# A nanobody interface with a Bacillota DGC domain containing protein

The target was a DGC domain containing protein from Bacillota.

Target sequence: MEENRSIEQGLIYLVACSGACSNFGQLSARVMSRLGKEKYGKPFCLAGLGAHLPRFIERGKQGSFIVIDGCPQQCALKTVEHAGMKSVKSIVIAQLGVEKKTGSFEISPEEVERVFEQVRRLLNEEADLHSLSEA

Starting nanobody, numbered sequentially along the chain: QVQLQESGGGLVQAGGSLRLSCAASGSISSKSSTTWYRQAPGKQREWVATMDYLGTPLYASSVEGRFTLSRDNAKNTVYLQMNSLKPEDTAVYYCNLVDGYDQYWGQGTQVTVSS

The two are predicted to dock like this:
């Protein structure tokens, strides 16, 4: 029933891995920014959760998290979970067919757009699975 | 240790078809993704098409509608069916596979489209 998801529809936060070692983390941050611009949620500071700063913990408990990790270590997801937050979706950029580049962080706008579209499809498909009552 | 073997390139007339194969040997997880790139002489390597870890294909606008990805999981092989080929499709085609932190490249296969 749609009301169960409406009752749980609170604030949606976005977090990303911003690792410095490869393009995967850089892409996750840029994709997160695009998702925020298109109102999939509000970007949120992962480091504030990792440091357990009271202000970020208090704010984070008011919503649920969409987590964009760069690589399969899923550092962002583990940080969210370690801070006691709710994650509703976790995506790993490395699984989307992106060439790995180390030592170089040049990322074209075209590459960001392609990966953003892949991520957007994944988010929309999950939402559609829970919208049965609309029919 | 994973090795990629590309095949299916060759010389074809404009309007013709080729099917490229990217066969992976070795242990590949179910979370891997496969991408085709191409590079013409004197140009930068460009993205052509990607099969993500769920099997969902995505295509560059220059090839959408003409190229089709498919996967045979039993053979660990991804295919690129290239139809309605044009001289501007002439390039070396490279297969790239990402599995976790590991990345593998094939050696490339030449596709030449004559007018």

All structures and effects on binding were computed, with each outcome judged from a predicted interface rather than measured.

## The CDR loops along target residues 94 to 100

The first trial changed the binder's S to L at position 33, V to I at position 98 and Q to D at position 103. S33 had hydrogen-bonded to the backbone of target G97, and binder V98 had grazed target F24, A94 and V98. Q103 had lain against target E99 and K100, bonding to the latter's backbone. The variant was predicted to bind far less favorably than its parent, the best design so far. No reliable pose emerged. Both hydrogen-bonding side chains had been replaced and an acid placed near E99, but no single change could be blamed.

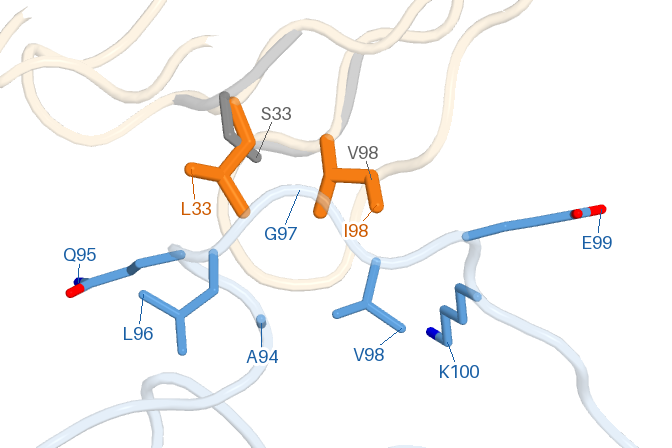
S to L at position 33 and V to I at position 98 near target A94 to K100, with old side chains gray, new ones orange and target residues blue. In every panel, a dashed line is a polar contact in that particular model; some don't hold up in repeat predictions, and the text doesn't count them.

Trial 2 changed S to R at position 33, Y to V at position 53 and G to L at position 100. Besides the S33 bond, this involved Y53, which had rested on target Q95 and L96 and shared a backbone hydrogen bond with Q95, and G100, which had brushed target P72 and A94. The variant was expected to bind much more weakly than the parent. It could not be placed with confidence, perhaps because two small residues had grown while an aromatic contact had been cut away.

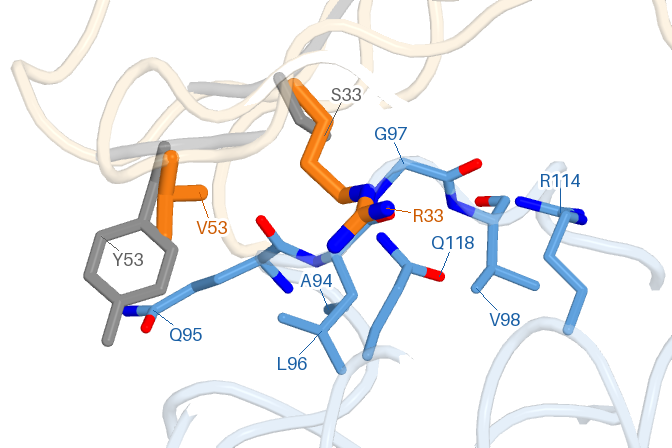
S to R at position 33 and Y to V at position 53 near target Q95, L96 and G97.

## CDR2 and its neighbors at target L96 and the 114 to 122 helix

Trial 3 changed D to M at position 52, L to F at position 58 and G to K at position 100. D52 had only skimmed target Q95, L96 and Q118, L58 had contacted target R114 and Q118, and G100 had scarcely reached the target. The combination was predicted to stabilize binding and became the parent. In a shifted pose, M52 lay on Q95 and L96, F58 covered target Q118, R121 and L122, and binder K100 grazed target P72. Binder S33 and T35 lost their bonds to target G97, while K31 gained a backbone bond to Q95. Nonpolar side chains plausibly suited the surface around the two leucines, although the changes were not separated here.

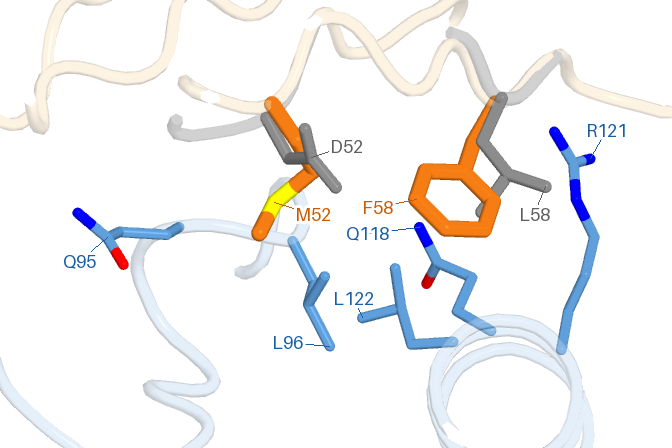
L to F at position 58 and D to M at position 52 with target Q95, L96, Q118, R121 and L122.

Trial 4 changed K to R at position 31, T to L at position 35 and F to T at position 58. K31 had bonded to target Q95, T35 had touched target G97, and F58 had spanned the target helix. When binding was modelled, it was far weaker than the parent's, and no dependable pose was found. Removal of the ring was a plausible contributor.

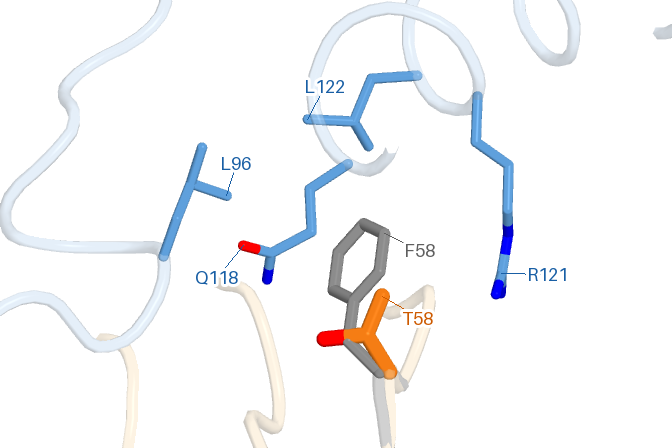
F to T at position 58 near target L96, Q118, R121 and L122.

Trial 5 changed T to I at position 50, where the threonine had sat against target L96. The modelled variant bound much less favorably than the parent. Its placement was uncertain, so the cause could only be inferred: the site may have needed the hydroxyl or lacked room for a larger side chain.

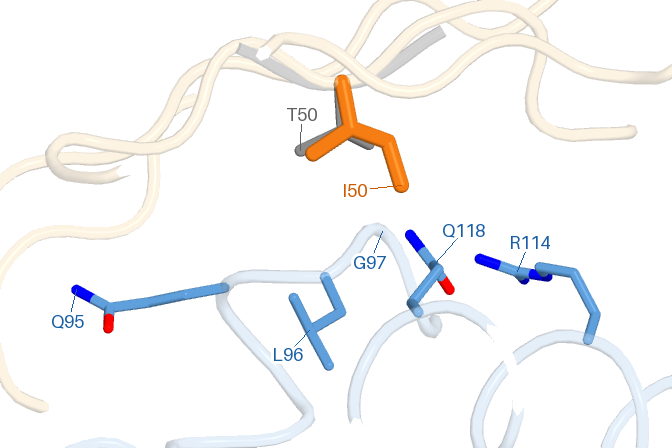
T to I at position 50 near target Q95, L96 and G97.

Trial 6 changed P to L at position 57, whose backbone had hydrogen-bonded to target R121. Stronger binding than the parent's was predicted, and the change was carried forward. L57 made the same bond and nothing new, so the contacts did not explain the gain. Removing proline's rigid ring may have eased the backbone beside F58.

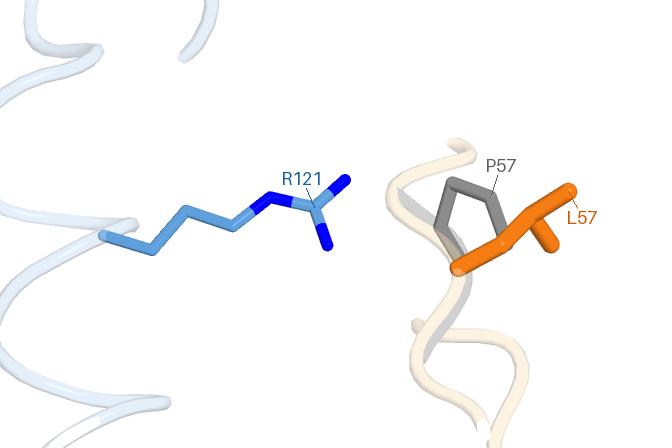
P to L at position 57 beside target R121.

## CDR1 at target Q95

Trial 7 changed S to D at position 33. In the current parent, the serine touched target Q95 and hydrogen-bonded to its backbone. The computed verdict was strongly destabilizing, and the complex had no trustworthy pose. Serine can donate a hydrogen bond to a backbone carbonyl, whereas a charged aspartate cannot, which may account for the loss.

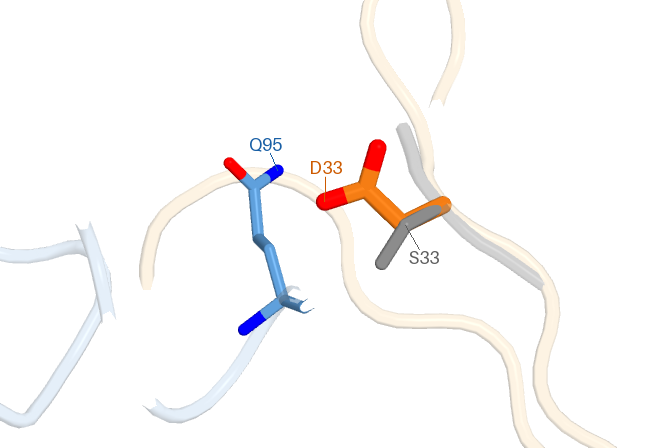
S to D at position 33 beside target Q95.

Trial 8 changed the same serine, S to L at position 33. Predicted binding fell far below the parent's. The pose moved, with L33 meeting target L96 in place of Q95, and binder K31 and T35 lost their contacts with target Q95 and G97. New contacts elsewhere did not compensate. As with aspartate, the likely fault was the loss of a small hydrogen-bond donor.

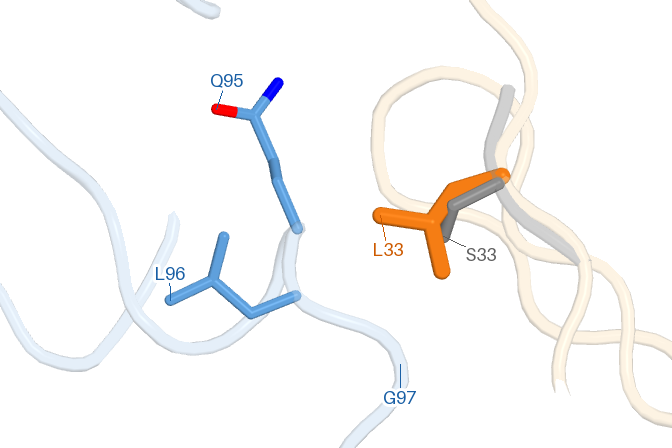
S to L at position 33 with target Q95, L96 and G97.

## CDR2 against the target helix

Trial 9 changed F to H at position 58, replacing the ring that had covered target Q118, R121 and L122. In the modelled complex, binding was much less favorable than the parent's. H58 touched and hydrogen-bonded to Q118 but reached neither of the others, and binder L57 lost its bond to R121. A smaller, polar ring apparently could not replace the broad nonpolar contact.

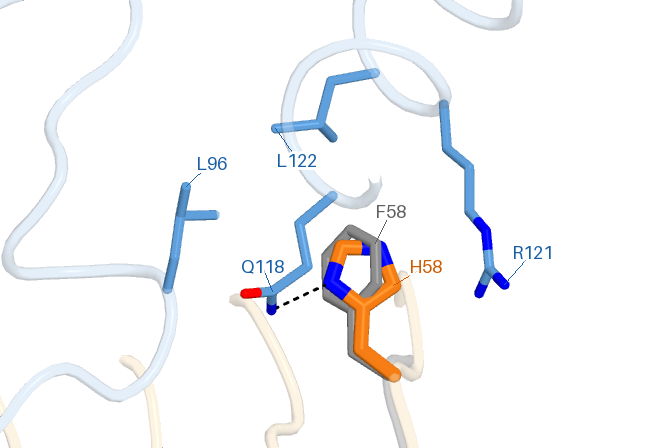
F to H at position 58 with target Q118, R121 and L122.

Trial 10 changed F to L at position 58, restoring the starting residue at that site. The variant was expected to bind far more weakly than the parent. L58 touched only target Q118, suggesting that hydrophobicity was insufficient without phenylalanine's reach and flat face.

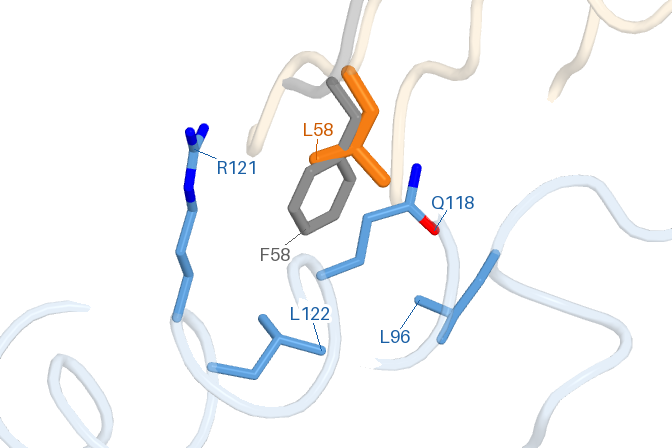
F to L at position 58 with target Q118, R121 and L122.

## Around target G97, R121 and P72

Trial 11 changed T to M at position 35, which had contacted target G97. The change was predicted to be roughly neutral, and the parent was retained. M35 reached target Q95 as well as G97, and binder T50 gained a bond to the backbone of target L96. The flexible side chain seemed to fit without adding an advantage.

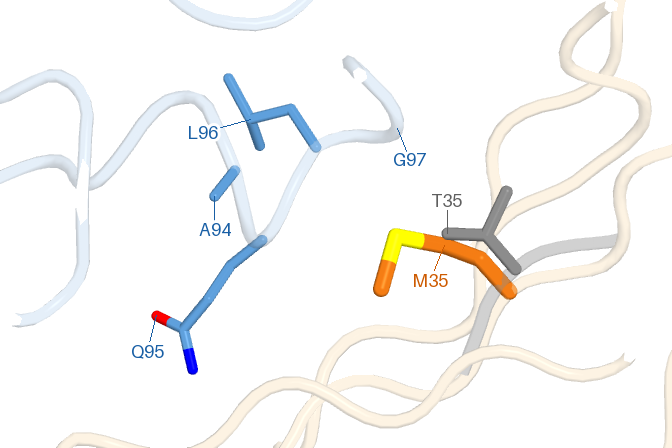
T to M at position 35 with target A94 to G97.

Trial 12 changed T to F at position 50, F to Y at position 58 and Y to T at position 101. T50 had touched target L96, F58 the target helix, and Y101, faintly, target P72 and Q73. Modelled binding was much weaker than the parent's, with no credible pose. Crowding at position 50 would agree with trial 5, but the changes were confounded.

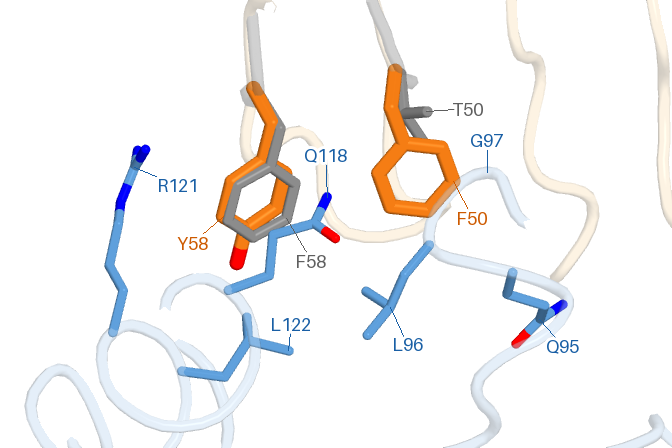
F to Y at position 58 and T to F at position 50 near target L96, Q118, R121 and L122.

Trial 13 changed L to V at position 57, the source of the backbone bond to target R121. The variant was computed to bind about as favorably as the parent, which was kept. V57 only grazed R121, while binder Y37 gained a bond to the backbone of target E99. Leucine's particular shape therefore seemed unimportant.

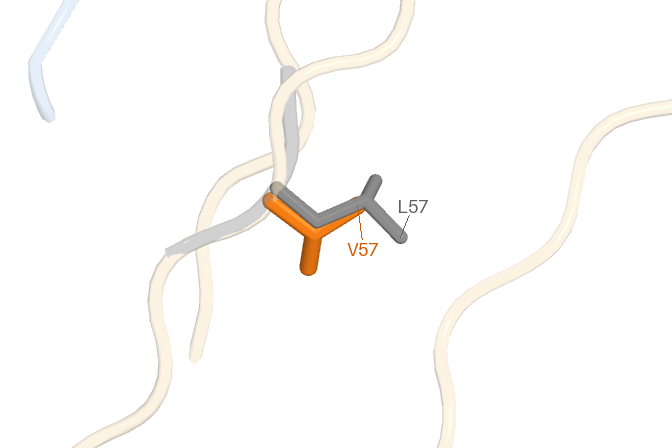
L to V at position 57, with no target residue close enough to be drawn.

Trial 14 changed K to N at position 100, where the binder's lysine had brushed target P72 and Q73. Binding was expected to be on par with the parent's, and the change was not adopted. N100 still grazed P72, and the positive charge appeared dispensable at this peripheral site.

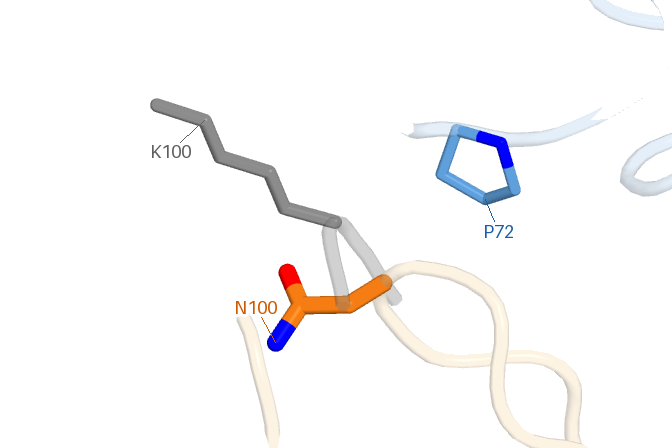
K to N at position 100 beside target P72.

## CDR2 across target Q118 to L122

Trial 15 changed F to Y at position 58, adding a hydroxyl to the ring on target Q118, R121 and L122. The prediction was strongly destabilizing. Y58 kept contact with Q118 and R121 and bonded to the Q118 backbone, but lost L122. Histidine and leucine had also missed L122, suggesting that this nonpolar contact mattered more than an added hydrogen bond.

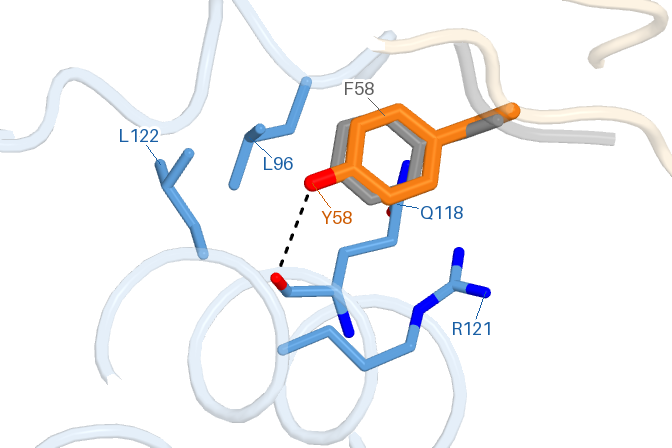
F to Y at position 58 with target Q118, R121 and L122.

Trial 16 changed M to D at position 52, L to I at position 57 and F to L at position 58. These residues had contacted target L96, R121 and the Q118 to L122 stretch, respectively. Computed binding was far weaker than the parent's. D52 and I57 barely reached the target, and L58 lay on target E117 and Q118. The pose shifted and recovered starting bonds, from binder T35 to target G97 and binder T50 to target R114. Given trial 10, the loss of F58 could have been enough to explain the decline.

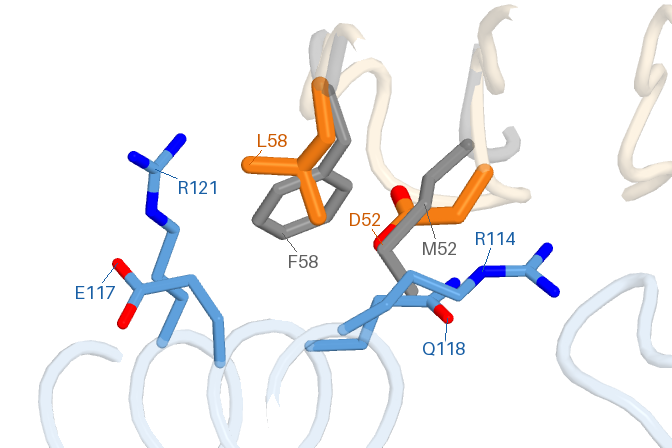
F to L at position 58 and M to D at position 52 with target R114, E117, Q118 and R121.

## CDR3 near target P72

Trial 17 changed D to G at position 102, which had made no consistent contact with the target. The variant was predicted to bind more favorably than the parent and replaced it. G102 merely grazed target P72. Elsewhere, binder K31 gained contact with target L132 and a bond to the backbone of S131, binder L54 met target E126, and binder Y37 lost a bond to target G97. The benefit was probably indirect, perhaps from a more flexible loop or one less negative charge.

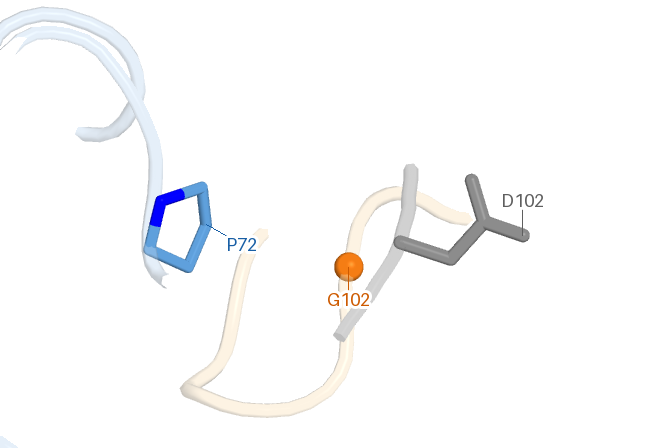
D to G at position 102 beside target P72.

## What the predictions favored

The best design came from trial 17 and carried M52, L57, F58, K100 and G102. Its interface was confidently modelled, and its predicted binding was far better than that of the starting design.

Final sequence: QVQLQESGGGLVQAGGSLRLSCAASGSISSKSSTTWYRQAPGKQREWVATMMYLGTLFYASSVEGRFTLSRDNAKNTVYLQMNSLKPEDTAVYYCNLVDKYGQYWGQGTQVTVSS

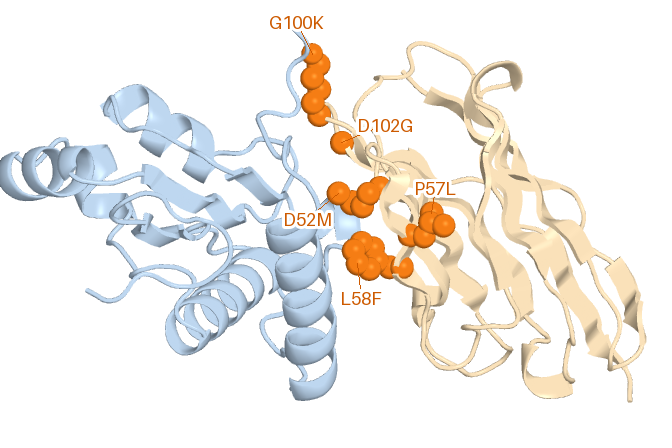
The whole final complex, with the target pale blue, the binder pale orange and side chains that differ from the start as orange spheres.

The predictions favored a binder that covered two neighboring target surfaces. On the helix bearing Q118, R121 and L122, they called for phenylalanine at binder position 58, where histidine, leucine and tyrosine each fared much worse. Binder M52 bridged target L96 and L122, though its contribution was never isolated. Along target Q95 to G97, they favored the small hydroxyl-bearing S33 and T50, and argued against aspartate or leucine at 33 and isoleucine at 50.

Leucine or valine suited binder position 57, and glycine was preferred to aspartate at 102. Position 35 tolerated methionine, and position 100 asparagine. Framework Y37, R45 and W105 gathered around target E99, with R45 forming a salt bridge, but were never varied. Overall, the models favored keeping the phenyl ring on L122 and the small polar residues beside Q95 and L96, and avoiding changes that traded either for a new contact elsewhere.